Designing a minibinder against a Leptospira histidine kinase

A glutamate projects from an exposed β-strand of the target, a Leptospira histidine kinase, and faces two arginines of a 69-residue minibinder. The binder's first strand pairs with that target strand, while its helix lies against a neighboring target helix. All structures and binding outcomes here come from computation, not experiment.

Target sequence, possibly one domain of the protein: MAKSFQDLDQKLTELIQTRSQITLQSSRMNSKLEHYVLKVITEILTKVGQTRYIEMLYTITKEMSINGVKANQKRVFFEDEGLDIRNPEHYEKGITAFKAKFSEKMVDEYGKRCLARGISVKLNITYTNEGLVVEVTNNTPVIQEEEERMREKNEKGNVI

Starting binder: MEVYYRYRVELIGGKVRFIIEVSRDPNFKNLYDDIILKFTYTFDYDDENPDEQLEEALKELREVFELIS

The predicted pose of the binder on its target:
């Protein structure tokens, strides 16, 4: 049937109307995931009467998702290149190479490699008549250097 | 020990909050004080200047992303 993509969109609309939580999961940030993120946020915010927030929530969610996907693909890149992300010399070399290669082709290739390893970003979107919560998690851990930078920022009193 | 991070954006009561959590629990159930770090940014939505509010939120978000990348 030429309508299988349209049938999936219609099924998602029905789930949004009957559930209070929608989960999206992906190993890459592509136009298909962008479509579904926009659709889910738009339809939920329309359902709860908060359409003026659509652009803000979508844009923030997209940025969070891109960052999560990038972090996952960075870890897989280091593994496949035989680089130890926790070794400072390897880290510097790997980050430089990863940033130089981070293109549409690289994103597709490493997205497939992430998928094969069960590595993904999960978006949990929970909603009530009062509002919306979007949670974005990736299933690769934070490395020591990243944790230290976050801890240092927190100690300077920028957050709780 | 491995730690994990989660990004969260909330729209509740006309306020938008962005939260970044770092936790020992990859599922973020946080039953045993597993949250190590929590950054919270709160924005009052401004109907007259929504684009300016979004740009300010993205500026804050990008500062944290630079720490991770």
């Amino acid at each position: 049937m030429a309508k299988s993509f349209q049938d999936l969109d219609q099924k998602l609309t029905e789930l949004i109307q009957t559930r209070s939580q929608i989960t999206l999961q992906s190993s890459r940030m592509n136009s298909k995931l962008e479509h579904y993120v926009l659709k889910v946020i738009t339809e939920i915010l329309t359902k709860v009467g908060q359409t003026r927030y659509i652009e803000m929530l979508y844009t923030i969610t997209k940025e969070m998702s891109i960052n999560g996907v990038k972090a996952n693909q960075k870890r897989v890149f280091f593994e496949d290149e035989g680089l130890d992300i926790r070794n400072p010399e390897h880290y510097e070399k790997g980050i430089t190479a990863f940033k130089a290669k981070f293109s549409e082709k690289m994103v597709d290739e490493y997205g497939k490699r992430c998928l094969a390893r069960g590595i993904s970003v999960k978006l949990n979107i929970t909603y009530t008549n009062e509002g919306l919560v979007v949670e974005v998690t990736n299933n690769t851990p934070v490395i020591q250097e990243e944790e230290e930078r976050m801890r240092e920022k927190n100690e300077k009193g920028n957050v709780i | 020990m491995e730690v994990y991070y989660r990004y969260r954006v909330e729209l509740i009561g006309g306020k938008v909050r962005f939260i970044i959590e770092v936790s020992r629990d990859p599922n973020f159930k946080n039953l045993y004080d597993d949250i190590i770090l929590k950054f919270t940014y709160t924005f009052d939505y401004d109907d007259e200047n929504p684009d300016e509010q979004l740009e300010e939120a993205l500026k804050e978000l990008r500062e944290v992303f630079e720490l991770i990348s």

Each candidate carries substitutions made on the incumbent, the best design so far. They are carried forward only when the candidate becomes the new incumbent.

1. The verdict on Tyr45→Phe is essentially unchanged predicted binding. This binder loop residue loses its hydrogen bond to the backbone of target Arg52, but the ring still rests against target Arg52, Tyr53 and Met56. The hydroxyl therefore seems dispensable.

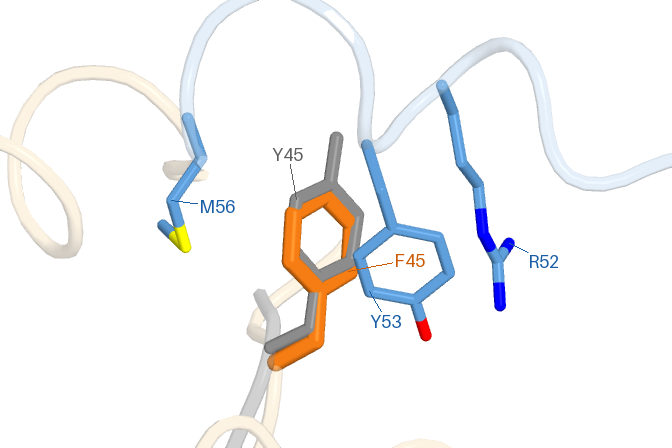
Tyr45→Phe beside target Arg52, Tyr53 and Met56, with the old side chain gray, the new one orange and target residues blue. In every panel, a dashed line is a polar contact in that particular model; some don't hold up in repeat predictions, and the text doesn't count them.

2. Candidate Pro50→Ser — predicted effect: favorable for binding, making it the incumbent. Either residue, early in the binder helix, only grazes target Met56, so direct contacts do not explain the gain. Binder Phe43 now reaches Met56 while some contacts elsewhere lapse, perhaps because removing the rigid proline lets the binder settle differently.

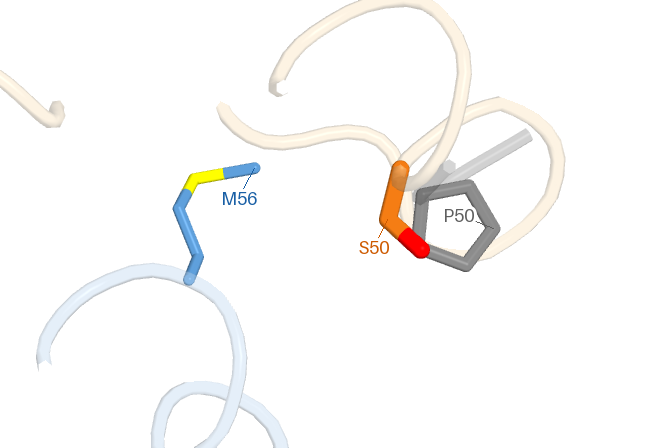
Pro50→Ser beside target Met56.

3. Under Leu54→Phe, the predicted affinity moves downward. The leucine on the binder helix nestles against target Met56, Thr59 and Ile60, whereas the phenylalanine reaches only Met56. Binder Phe43 also loses Met56, suggesting that the larger, flat ring fits this patch poorly and unsettles its neighbors.

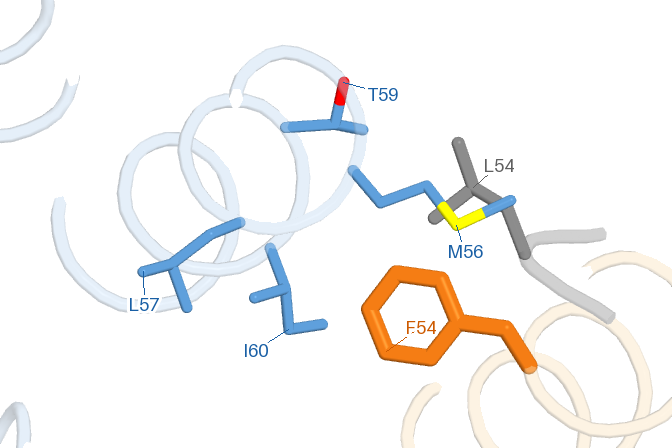
Leu54→Phe with target Met56, Leu57, Thr59 and Ile60.

4. As for Glu2→Leu + Leu11→Tyr, the binder is predicted to end up binding far worse. Position 2, in the binder's opening loop, leaves target Pro141. Position 11, on the first strand, trades target Tyr53 and a backbone hydrogen bond with Leu132 for contact with Gln50. The whole pose shifts, and the damage cannot be assigned to either substitution alone.

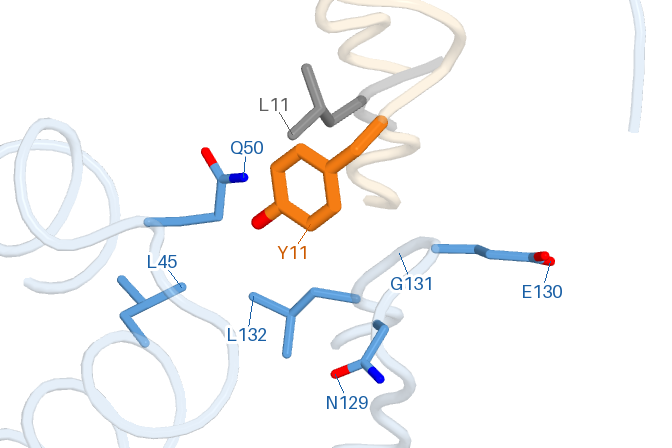
Leu11→Tyr near target Gln50 and Leu132, with the old binder overlaid on the new pose.

5. After Leu37→Tyr, the binder is expected to hold the target more tightly than the incumbent does, and takes its place. This third-strand position keeps target Met150 and exchanges Arg151 for Asn154, while binder Ile36 gains target Glu147. A ring with a polar tip plausibly suits this mixed surface, although several contacts elsewhere disappear.

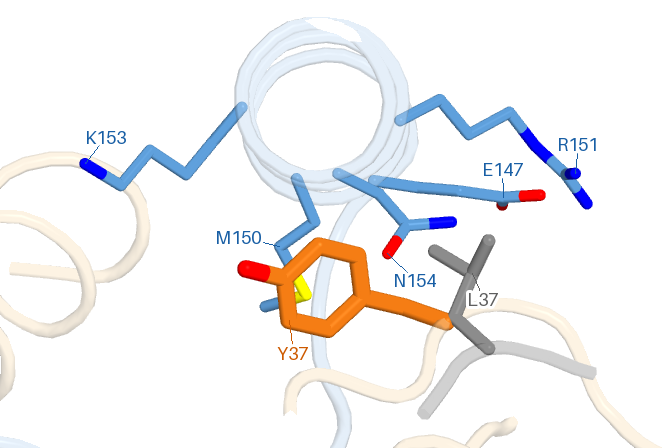
Leu37→Tyr near target Met150, Arg151 and Asn154.

6. The verdict on Arg6→Leu is reduced predicted binding. This first-strand residue still lies against target Glu135 and Thr137, but its salt bridge to Glu135 is gone. Hydrogen bonds from binder Tyr7 to target Asn67 and binder Tyr45 to target Arg52 also vanish, so the missing charge need not be the cause.

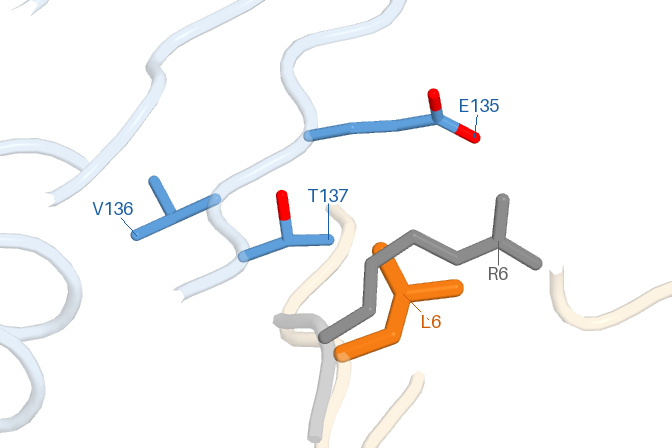
Arg6→Leu with target Glu135, Val136 and Thr137.

7. Candidate Arg6→Lys — predicted effect: neutral for binding. Lysine preserves both the salt bridge to target Glu135 and the contact with target Thr137. One long, positive side chain apparently stands in for the other.

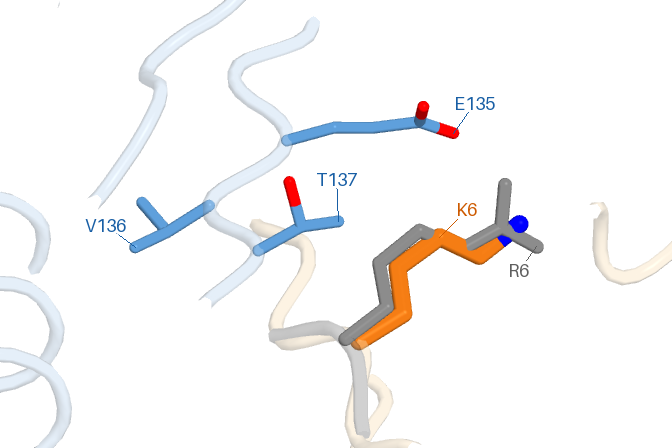
Arg6→Lys with target Glu135, Val136 and Thr137.

8. Under Phe65→His, the computed affinity falls. Phenylalanine on the binder helix covers target Glu63, Met64 and Asn67; histidine keeps only Asn67 and picks up Lys70. The more polar ring is probably a poorer partner for the hydrophobic Met64.

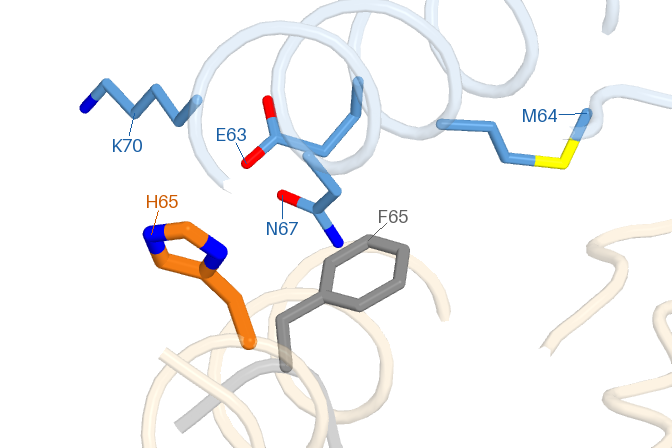
Phe65→His with target Glu63, Met64, Asn67 and Lys70.

9. As for Val9→His, the binder ends up binding worse in the prediction. The first-strand valine sits among target Leu57, Ile60, Met64 and Val134. Histidine retains the backbone pairing with Val134 but loses Ile60 and Met64, and binder Tyr7 lets go of target Asn67. A bulkier, polar ring seems ill suited to this greasy pocket.

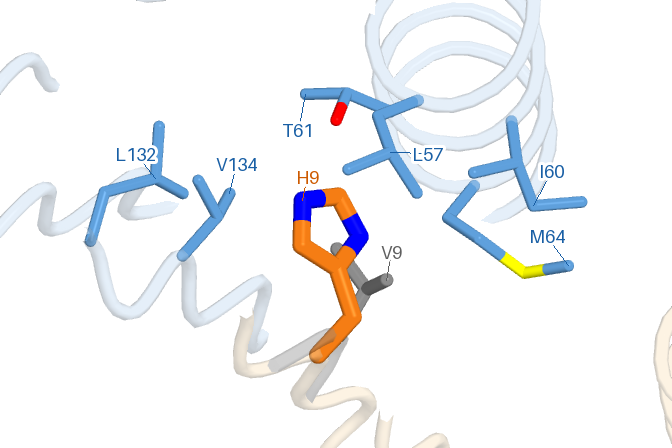
Val9→His among target Leu57, Ile60, Met64 and Val134.

10. After Tyr45→Arg + Phe65→Met, the modelled grip is much looser than the incumbent's. Arginine in the binder loop contacts only target Tyr53, abandoning Arg52 and Met56, while methionine on the helix keeps only target Asn67. Placing a positive charge near Arg52 may be costly, but this pair does not separate the two effects.

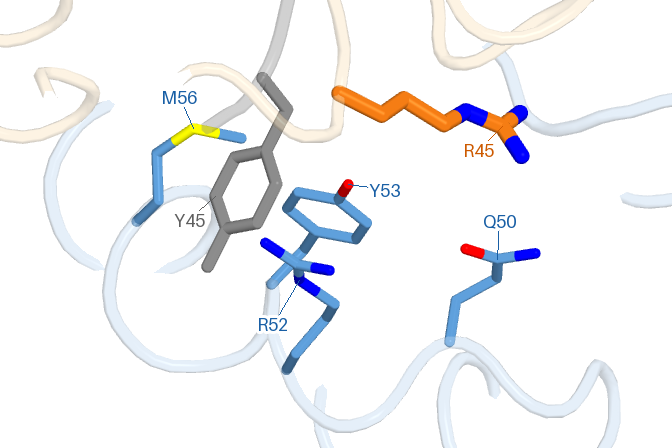
Tyr45→Arg near target Arg52, Tyr53 and Met56.

11. The verdict on Tyr5→Phe is weaker predicted binding. This first-strand ring keeps target Val142 and adds Met150, while binder Ile36 loses target Glu147. The contacts do not clearly explain the decline, though the nearby target Asn138 and loop backbone may favor a side chain with a polar end.

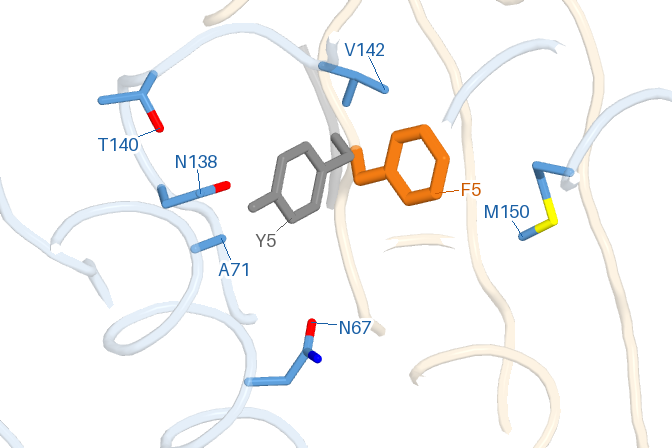
Tyr5→Phe near target Asn138, Val142 and Met150.

12. Candidate Leu61→Val — predicted effect: unfavorable for binding. The shorter side chain on the binder helix keeps target Glu63 but swaps Met64 for Ile60, and binder Tyr7 loses its hydrogen bond to target Asn67. Valine may lack the reach needed here, and its β-branching is generally less comfortable in a helix.

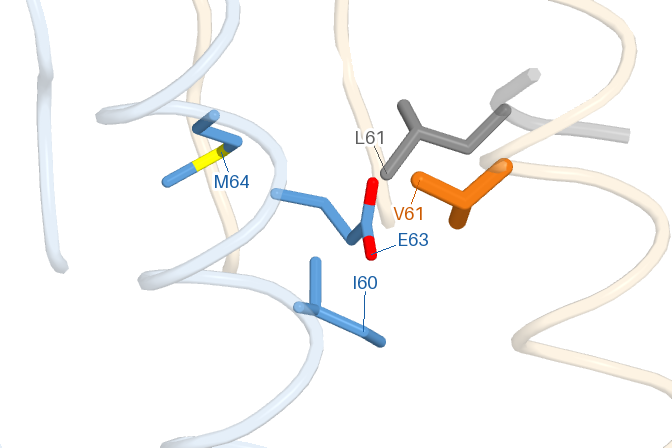
Leu61→Val with target Ile60, Glu63 and Met64.

13. Under Arg6→Tyr + Arg8→Lys, the predicted affinity hardly moves. Both first-strand salt bridges to target Glu135 disappear. Tyrosine hydrogen-bonds to that glutamate instead, and lysine still lies along target Val133 and Glu135. The ion pairs thus appear replaceable, as is common at solvent-exposed positions.

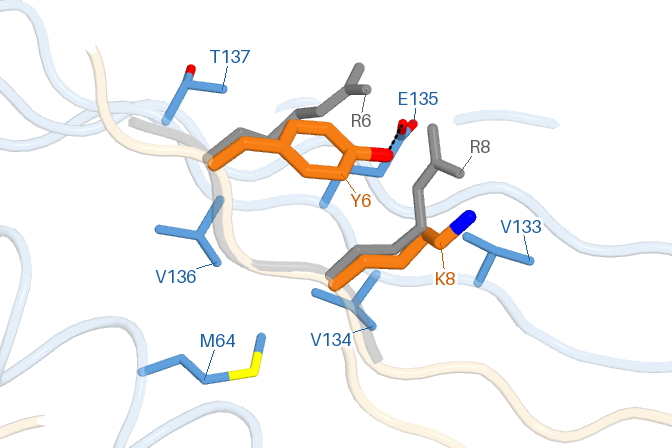
Arg6→Tyr + Arg8→Lys across target Val133, Glu135 and Thr137.

14. As for Glu2→Gln + Leu11→Tyr, the binder is computed to bind far worse. Glutamine keeps target Pro141. Tyrosine keeps target Tyr53 and the backbone bond to Leu132, but loses Leu57. Two steep declines now share Leu11→Tyr, which suggests that the ring is too large for this end of the strand, although it is never tested alone.

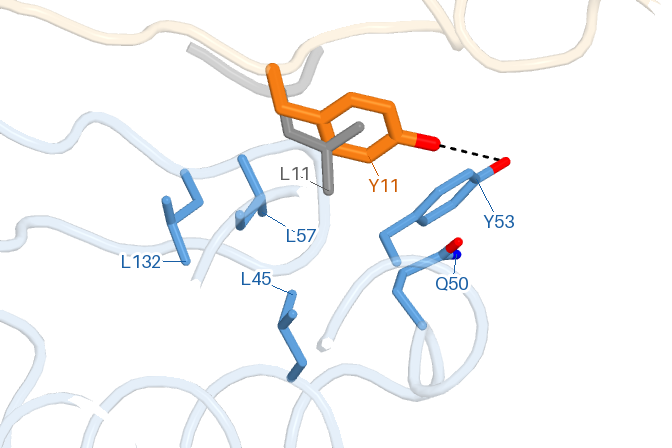
Leu11→Tyr near target Tyr53, Leu57 and Leu132.

15. After Glu63→Met, the binder is predicted to hold on about as tightly as the incumbent. The glutamate on the binder helix forms a salt bridge with target Lys153, whereas methionine finds no lasting partner. That ion pair apparently contributes little.

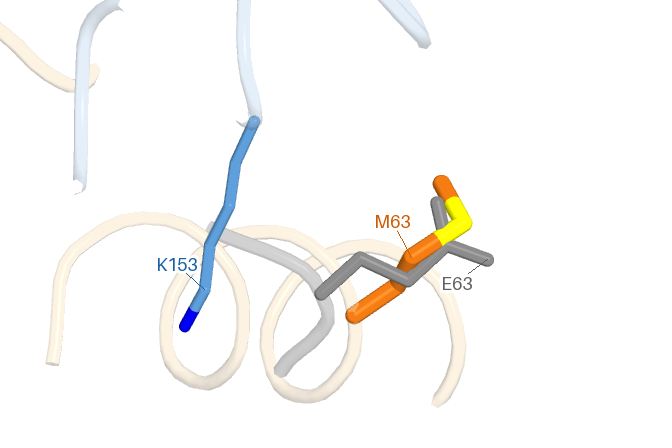
Binder Glu63→Met beside target Lys153.

16. The verdict on Leu67→Glu is little change in predicted binding. Near the end of the binder helix, leucine leans on target Arg149 and Lys153. Glutamate engages neither consistently, despite its opposite charge, so this position looks peripheral.

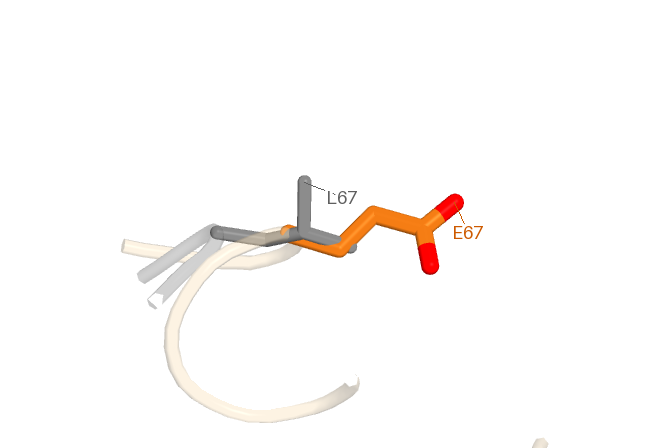
Leu67→Glu, with the old binder overlaid on the new pose and no target residue near enough to draw.

17. Candidate Glu2→Gln + Arg6→Phe — predicted effect: roughly neutral for binding. Glutamine stays against target Pro141, and phenylalanine covers target Glu135 and Thr137 without a salt bridge. Lost charge alone therefore cannot readily explain the Arg6→Leu result; a flat ring may fit where leucine does not. Tolerance of Glu2→Gln here also strengthens the case against Leu11→Tyr.

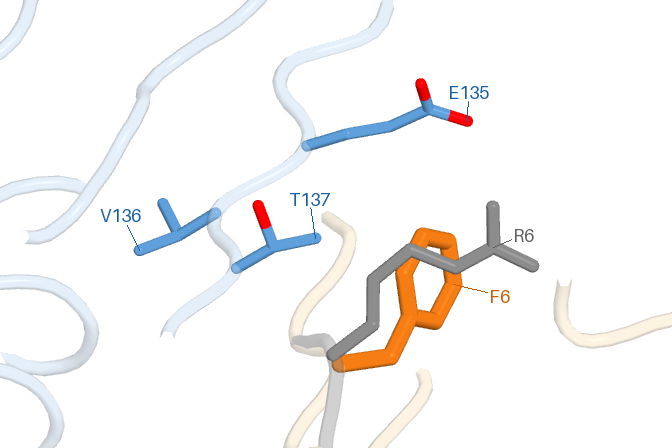
Arg6→Phe with target Glu135, Val136 and Thr137.

18. Under Tyr5→Arg + Phe65→Met, the predicted affinity rises, and this candidate becomes the incumbent. Where tyrosine touched only target Val142, arginine adds hydrogen bonds to Asn138 and the backbone of Thr140 and Pro141, plus a salt bridge to Glu146. Methionine preserves the contacts with target Glu63, Met64 and Asn67. The new polar network is a plausible explanation, but neither substitution is isolated.

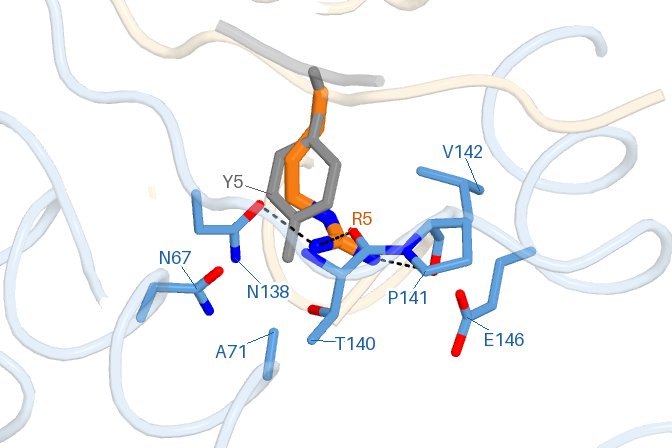
Tyr5→Arg with target Asn138, Thr140, Pro141, Val142 and Glu146.

19. As for Tyr7→Phe + Phe39→Met, the binder ends up with far weaker predicted binding. First-strand position 7 still touches target Met64 and Asn67 but cannot hydrogen-bond to Asn67. Third-strand position 39 goes from brushing target Met150 to contacting Asn154, and binder Arg5 loses its bond to target Thr140. The missing hydroxyl is a reasonable suspect, though the methionine may contribute.

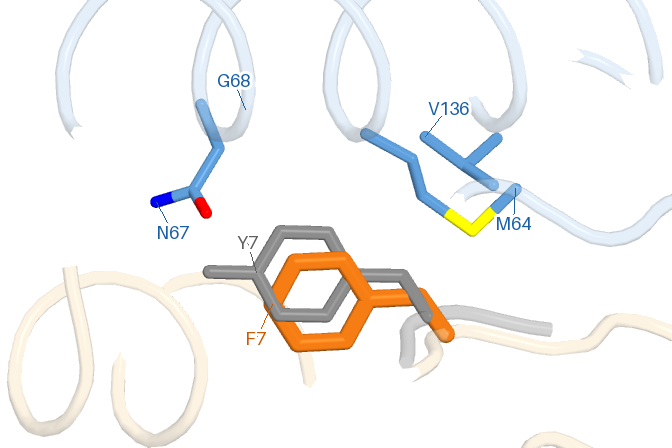
Tyr7→Phe with target Met64, Asn67, Gly68 and Val136.

The best design overall is candidate 18, which carries Tyr5→Arg + Leu37→Tyr + Pro50→Ser + Phe65→Met. It is predicted to bind far better than the starting design, with a confidently modelled interface.

Final binder: MEVYRRYRVELIGGKVRFIIEVSRDPNFKNLYDDIIYKFTYTFDYDDENSDEQLEEALKELREVMELIS

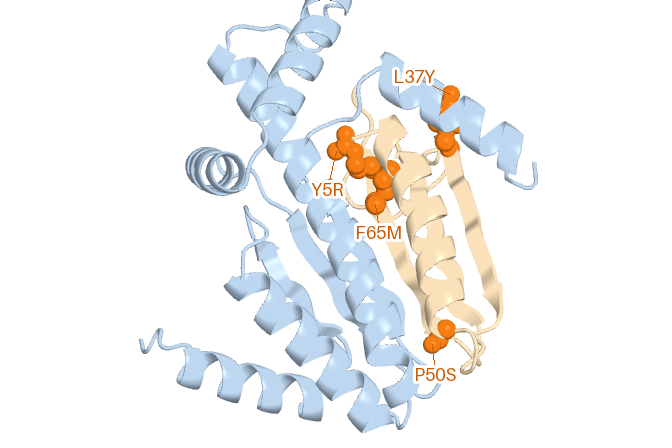
The final complex, with the target pale blue, the binder pale orange and side chains that differ from the start as orange spheres.

The predictions favor a binder whose residues 3, 7, 9 and 11 pair backbone to backbone with target Val142, Val136, Val134 and Leu132. Along that stretch they favor compact hydrophobic side chains at 9 and 11, and probably a tyrosine at 7 to hydrogen-bond with target Asn67. Position 5 does best with arginine reaching target Asn138 and Glu146, seen together with methionine at 65.

Against the target helix bearing Met56, Ile60 and Met64, the predictions favor binder leucines at 54 and 61, an aromatic ring at 45, and methionine or phenylalanine at 65. Tyrosine at 37, beside target Met150, and serine at 50 each improve predicted binding. Binder positions 63 and 67 look tolerant, and the salt bridges to target Glu135 appear replaceable.

The predictions argue against histidine at binder positions 9 or 65, phenylalanine at 5 or 54, leucine at 6 and valine at 61. On evidence from paired substitutions only, they also disfavor tyrosine at 11, arginine at 45, and phenylalanine at 7 combined with methionine at 39.